The target is the UPF0235 protein SAMN05428979_3401 from Alphaproteobacteria.

Target sequence: MNARSPRPFEQVAGGGLRLRVRVTPKAAHDRVDGVVTRDDGLCVLKLRVRAVPDKGAANRAVIAFVARLLGLPKRDVRLVSGAAARVKLLELDADAQELAARLCSICDRAG

Starting minibinder: SEEALLAAIDRFLEGGQAGPLLDQFTWLDESEEAFRAGLERMYREAAERISPEKLRRLRGAEEELVRRFEREQREDAEARAADAQ

Modelled complex:
């Protein structure tokens, strides 16, 4: 039995977490689709968002959705890489232990 | 960034990992032809930074990259179809 599964997030120095998401735009609803581990070992949280595939709109929708999922103000969810890509890295500026607990719950329900 | 692209190329050519390389592309609602055009732009940008041998290997793997792009497009379509509930 695997005692620990890969997670789509990791703690950063100075507190908070980085979260990897894979985004499907043009969806009818904002939804969490699950967690996947890619063949390179990278684990990502799959999201659908209503936004069109325009870079600015998709990025804003992802930030807003993740903020709602975690009960954070939007300013505490920052896009740190992947502005033009489906896989995006977000930095979450809140208590890392509390964020990890919420994210684990989200990942477990989706999976 | 150019550093991330070059590292992704090396991961693909040395380790067979296409994911990091595909992550470098703009993923608008693209056709296969738009994706292939994006690959051509990547080859041109990389050509000034990598050896001709690496470039040939990268170009030689184009059809694998296209198949992976198509798989991701199908996954997106399946996710959207699930919204019909």
């Amino acid at each position: 039995m695997n005692a620990r599964s890969p997670r789509p997030f990791e703690q950063v120095a100075g507190g908070g977490l980085r979260l990897r998401v894979r985004v499907t735009p043009k969806a009818a609803h904002d939804r969490v689709d699950g967690v996947v581990t890619r063949d390179d070992g990278l684990c990502v949280l799959k999201l659908r968002v209503r936004a069109v595939p325009d870079k600015g709109a998709a990025n804003r929708a992802v930030i807003a959705f993740v903020a709602r999922l975690l009960g954070l103000p939007k300013r505490d969810v920052r896009l740190v890489s992947g502005a033009a890509a489906r896989v995006k890295l977000l930095e979450l500026d809140a208590d890392a232990q509390e964020l990890a607990a919420r994210l684990c719950s989200i990942c477990d329900r989706a999976g | 960034s150019e550093e991330a692209l070059l590292a992704a190329i090396d991961r693909f050519l040395e380790g067979g990992q296409a994911g990091p390389l595909l992550d470098q592309f703009t993923w608008l609602d693209e056709s296969e032809e738009a994706f292939r055009a994006g690959l051509e732009r990547m080859y041109r940008e990389a050509a000034e930074r990598i050896s001709p041998e690496k470039l040939r290997r990268l170009r030689g793997a184009e059809e694998e990259l296209v198949r992976r792009f198509e798989r991701e497009q199908r996954e997106d379509a399946e996710a959207r179809a699930a919204d019909a509930q």

All structures here are computed models, and the binding outcomes drawn from them are predictions rather than measurements.

## Trial 1: D23N+E72Y

D23N+E72Y is predicted to be strongly affinity-reducing. In the starting binder, D23 forms a salt bridge with target R38, and E72 on helix 4 pairs with target R22 and R86. Without these two acids, the binder cannot be placed reliably. Lost charge pairing is a likely cause, though neither mutation is tested alone. The start remains the parent sequence.

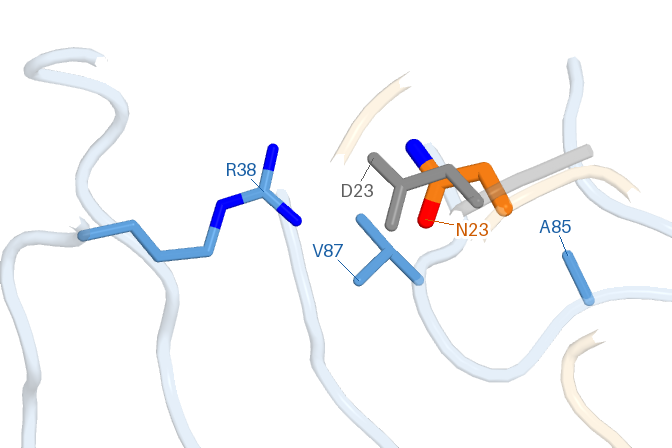
D23N overlaid on the parent's pose near target R38, A85 and V87, with the old side chain gray, the new one orange and target residues blue. Only one of the repeated predictions is pictured each time, with dashes for its possible hydrogen bonds; the discussion ignores those that don't recur across predictions.

## Trial 2: Q17H+A79V

The Q17H+A79V mutant is expected to bind more avidly than the parent sequence. Binder loop residue Q17 rests against target D40; histidine keeps that contact and adds packing and a hydrogen bond to target D39. On helix 4, valine gives up alanine's backbone hydrogen bond to target R48 but lies against both T24 and R48. Together these gains may outweigh the loss of binder E72's salt bridge to target R86. Both mutations are kept.

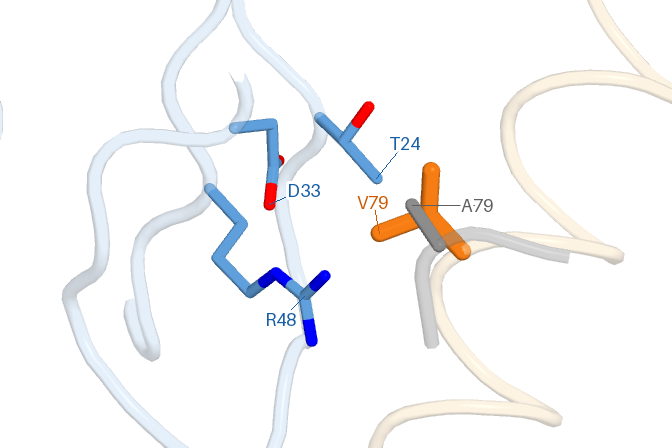
A79V with target T24, D33 and R48.

## Trial 3: F25I+E75L

Under F25I+E75L, predicted affinity moves downward. Binder loop residue F25 only grazes target A84 and A85, as E75 on helix 4 does target R22 and K46. Neither replacement makes a lasting contact. Removing an acid near two basic residues may matter, but such faint contacts explain little. The pair is dropped.

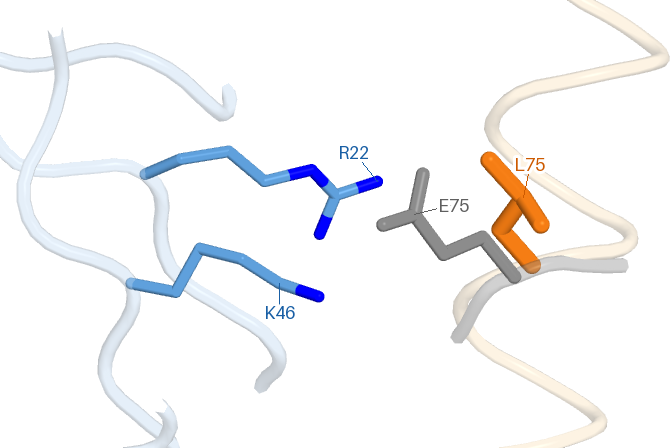
E75L with target R22 and K46.

## Trial 4: E2R

The modeled grip of the E2R variant neither tightens nor loosens appreciably. Position 2, on binder helix 1, has no stable contact with the target as either residue, which probably explains why a charge reversal is tolerated. Binder W27 picks up packing against target P53 without evident benefit, and the parent sequence stays as it is.

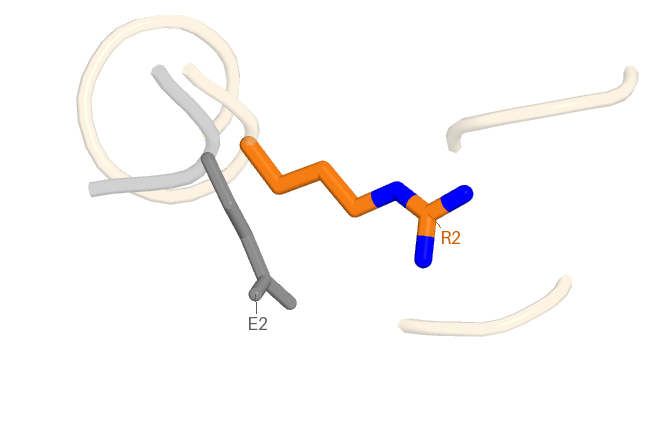
E2R, with no target residue near enough to draw.

## Trial 5: P20Q+E72Q

The model suggests that P20Q+E72Q leaves affinity lower than before. On binder helix 2, proline's packing against target D40 gives way to a backbone hydrogen bond. Q72 resembles glutamate in shape but has no charge, and the salt bridge and hydrogen bond to target R22 fade to a glancing contact. Binder L28 also leaves target P53. Any of these losses could contribute, and neither mutation is kept.

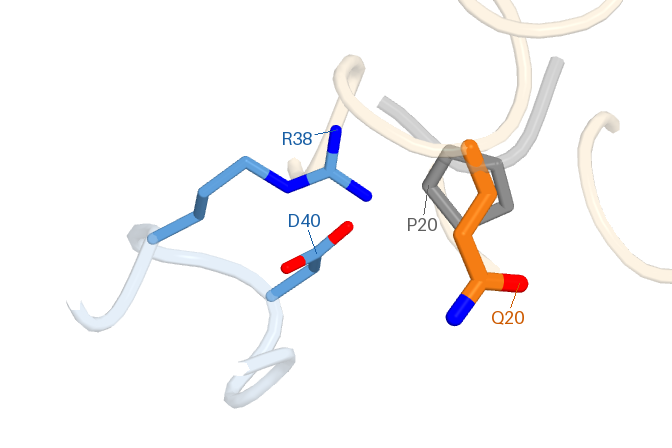
P20Q with target R38 and D40.

## Trial 6: R80V+D83M

The predicted binding verdict on R80V+D83M is much worsened. Late in binder helix 4, R80 hydrogen-bonds to the backbone of target P25 and leans on K26. Binder D83 forms a salt bridge with target R48 and hydrogen bonds with A28 and H29. Hydrophobic side chains cannot reproduce these polar links, which may be why no trustworthy pose emerges. The parent sequence stands.

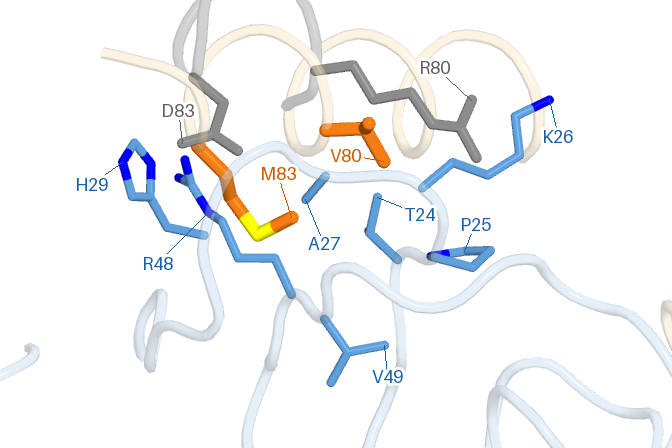
R80V and D83M overlaid on the parent's pose, near target P25, K26, H29 and R48.

## Trial 7: G19S+F25L+T26D+A82E

G19S+F25L+T26D+A82E is computed to be affinity-enhancing. On binder helix 2, G19 hardly reaches the target, whereas serine sits against target R38 and hydrogen-bonds to D39 through both backbone and side chain. Neighboring binder A18 gains a backbone hydrogen bond to D39 too. On helix 4, E82 forms a salt bridge with target R48, where alanine had no regular contact.

In the binder loop, L25 still skims target A84 and A85, and D26 rests on A84 as threonine did. The new polar links are the likeliest explanation, but no single mutation can be credited. All four carry forward.

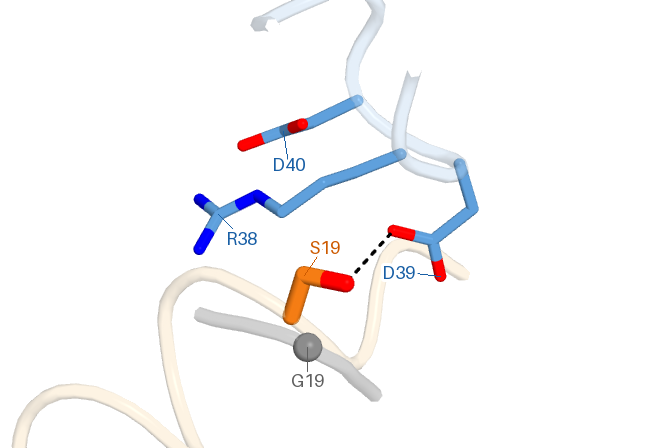
G19S with target R38, D39 and D40.

## Trial 8: R80Y

The R80Y mutant is predicted to bind less avidly than the parent sequence. Tyrosine keeps the hydrogen bond to the backbone of target P25, adds packing against T24 and removes a positive charge near K26 and R86. Binder E82 also gains a salt bridge to target R31, while binder D83 loses its packing against R48. These mostly favorable-looking changes do not explain the decline. R80 stays.

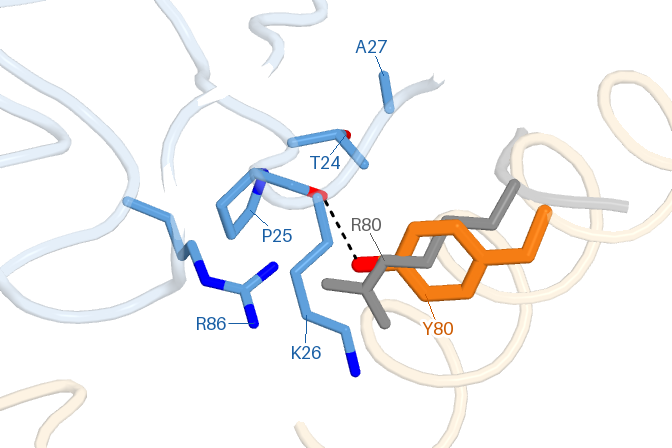
R80Y with target T24, P25, K26 and R86.

## Trial 9: A18V

Under A18V, computed affinity moves upward. Both residues make the same backbone hydrogen bond from binder helix 2 to target D39, so the benefit may be indirect. Binder L28 gains a backbone-to-backbone hydrogen bond with target A84, and binder R80 no longer sits close to the like charge of target K26. V18 joins the parent sequence.

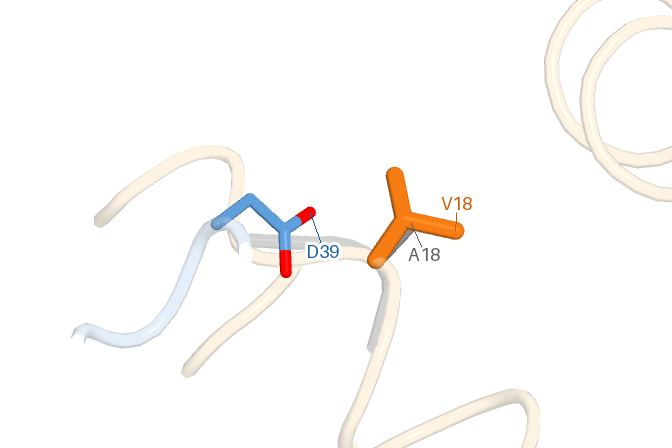
A18V with target D39.

## Trial 10: W27E+D76S

The predicted grip of the W27E+D76S variant loosens sharply. Binder loop residue W27 lies against target A85 and R86 while its backbone bonds to that of A84; glutamate merely brushes them. On helix 4, D76 bridges target R22 and R86 and hydrogen-bonds to T24, whereas serine manages only a hydrogen bond to R86.

New contacts, from binder D23 to target V87 and binder E75 to target R22, apparently cannot make up for the lost packing and charge pairing. Both mutations are discarded.

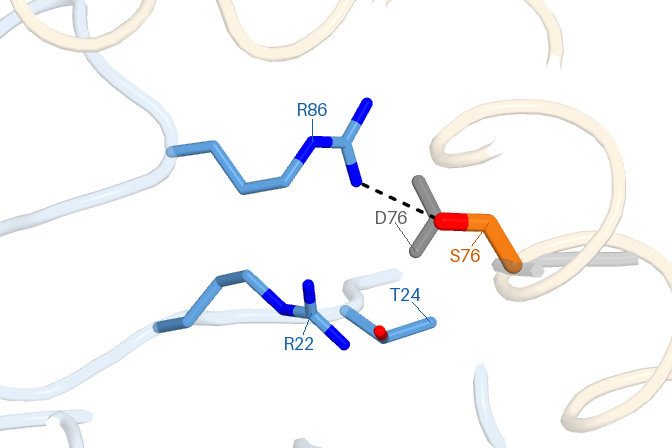
D76S with target R22, T24 and R86.

## Trial 11: R11I+H17L+L28F+E72R

The model suggests that R11I+H17L+L28F+E72R leaves affinity far lower than before. E72R replaces a salt bridge to target R22 with a like charge, and binder D76 loses its bridge to R22 as well. H17L removes a hydrogen bond to the backbone of target D39, while R11I, on helix 1, loses only a marginal contact with D40.

Binder F28 packs broadly against target P25, P53, A58 and R86, but binder positions 27 and 28 both lose their backbone bonds to target A84. Repulsion and a disturbed loop are both plausible causes. None of the four is kept.

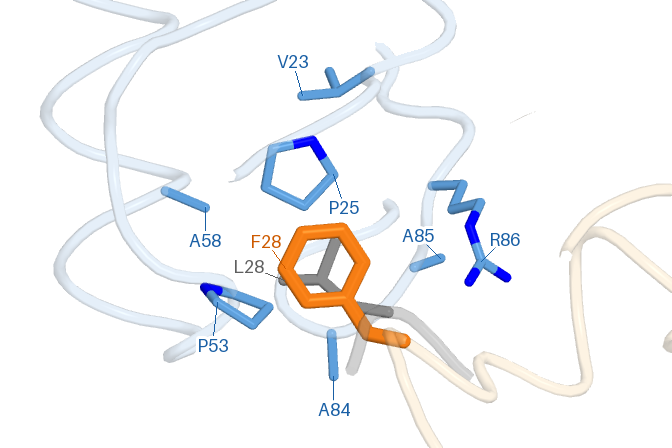
L28F with target P25, P53, A58, A84 and R86.

## Trial 12: S19D+V79A

For S19D+V79A, the computed verdict is worsened binding. Binder D19 still hydrogen-bonds to target D39 but brings a negative charge next to it. Returning to A79 restores the backbone bond to target R48 and gives up packing against T24. Binder E72 regains its bridge to target R86, but binder R68 and Q73 lose their links to target D39 and R86, respectively. Repulsion, reduced packing or both could be responsible, and the parent sequence is retained.

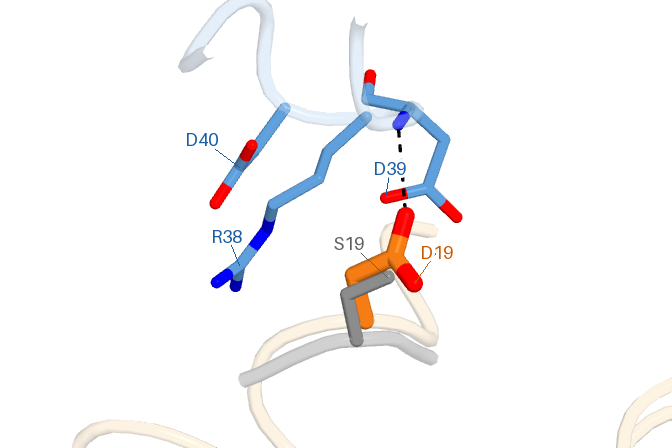
S19D with target R38, D39 and D40.

## Trial 13: V18A+S19K

V18A+S19K is predicted to be heavily affinity-reducing. Binder K19 still lies against target R38, now with two positive charges side by side, and binder positions 17, 18 and 19 all lose their hydrogen bonds to target D39. V18A also undoes an earlier gain, so lysine cannot take all the blame. Still, with target R38 and D39 adjacent, either charge at position 19 meets a like one, which may favor neutral serine. Neither mutation is kept.

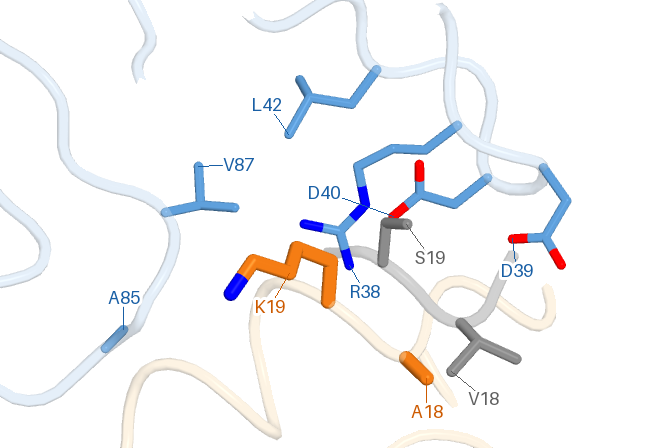
V18A and S19K with target R38, D39 and D40.

## Trial 14: H17N+V18K+S19N+L28S

The modeled grip of the H17N+V18K+S19N+L28S variant loosens greatly. Binder positions 17 to 19 let go of target R38, D39 and D40. The small, polar S28 scarcely reaches target P53 and lacks leucine's backbone bond to A84.

The binder shifts: its E72 and E75 gain bridges to target R38 and R22, while its P20, D23 and D26 lose their usual contacts. Weakening two patches at once may be what unseats it. The parent sequence is unchanged.

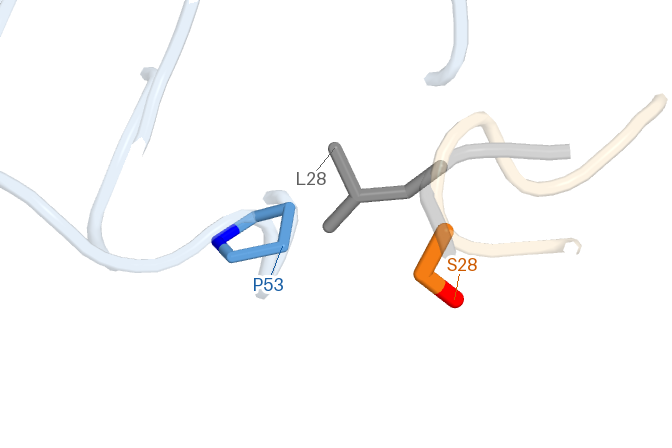
L28S near target P53, with the old binder overlaid on the new pose.

## Trial 15: R11Q+R68Y+E72T+D76N

According to the model, R11Q+R68Y+E72T+D76N leaves affinity much lower than before. Binder helix 4 loses the salt bridges from R68 to target D39, from E72 to R22, and from D76 to R22 and R86. Binder Q73 also loses its hydrogen bond to R86, while position 11 is peripheral either way.

Binder N76 hydrogen-bonds to target T24 and R86, T72 rests against R86, and E75 picks up R22. Even so, neutral residues appear to be poor substitutes for the charged ones here. All four are dropped.

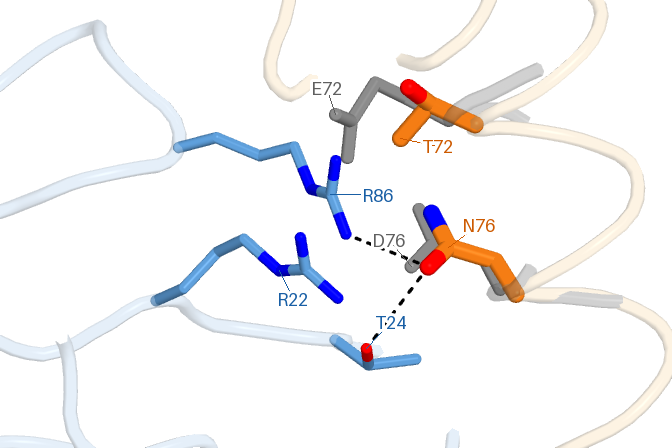
E72T and D76N with target R22, T24 and R86.

## Trial 16: L21I+E30G

The predicted verdict on L21I+E30G is improved binding. Position 21, on binder helix 2, has no persistent target contact before or after, and loop residue G30 only just reaches target R86. Binder R80 even ends up near the like charge of R86, so the contacts do not explain the gain. Altered internal packing or a more flexible loop is possible. Both mutations are kept.

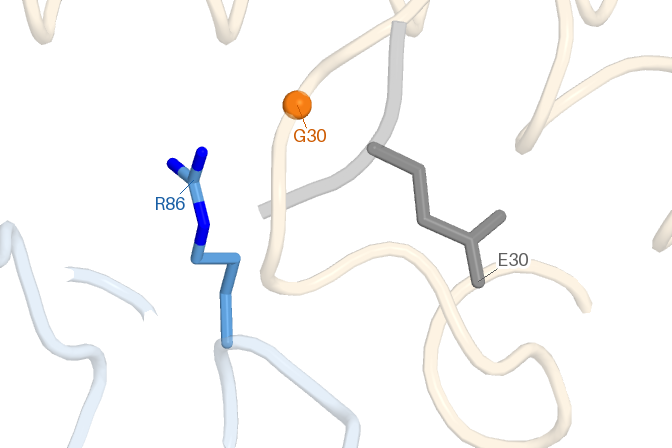
E30G with target R86.

## What the predictions favor

The best design carries Q17H+A18V+G19S+L21I+F25L+T26D+E30G+A79V+A82E. Its interface is modeled with confidence, and it is predicted to bind far better than the start.

Final sequence: SEEALLAAIDRFLEGGHVSPILDQLDWLDGSEEAFRAGLERMYREAAERISPEKLRRLRGAEEELVRRFEREQREDAEVRAEDAQ

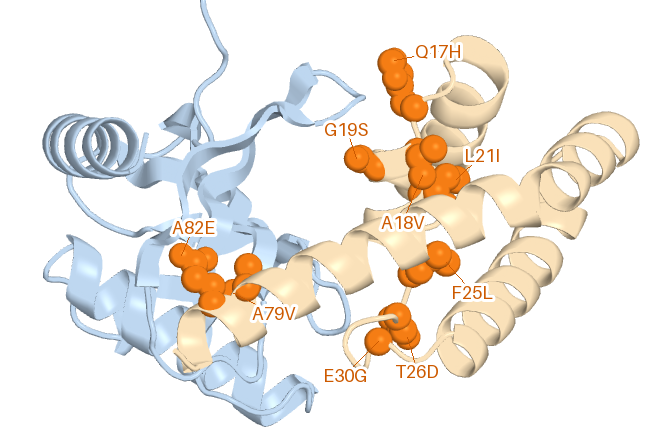
The whole final complex, with the target pale blue, the binder pale orange and side chains that differ from the start as orange spheres.

The predictions favor an acidic face on binder helix 4: E72 and D76 for the target's R22 and R86 patch, and E82 and D83 for its R48. Between them, compact, hydrophobic V79 lies against target T24 and R48, and arginine is preferred to tyrosine at 80.

Around target R38, D39 and D40, they favor hydrogen bonds from binder H17, the V18 backbone and a small, neutral S19, with P20 for packing and D23 and R68 as counter-charges. In the binder loop, they favor hydrophobic W27 and L28 against target R86 and P53, with both backbones bonded to target A84.

Most of this evidence comes from combined mutations, so it is firmer for patches than for single residues. The predictions argue against neutralizing or reversing the interface acids, putting either charge at binder position 19, and trading the loop's backbone hydrogen bonds for extra packing.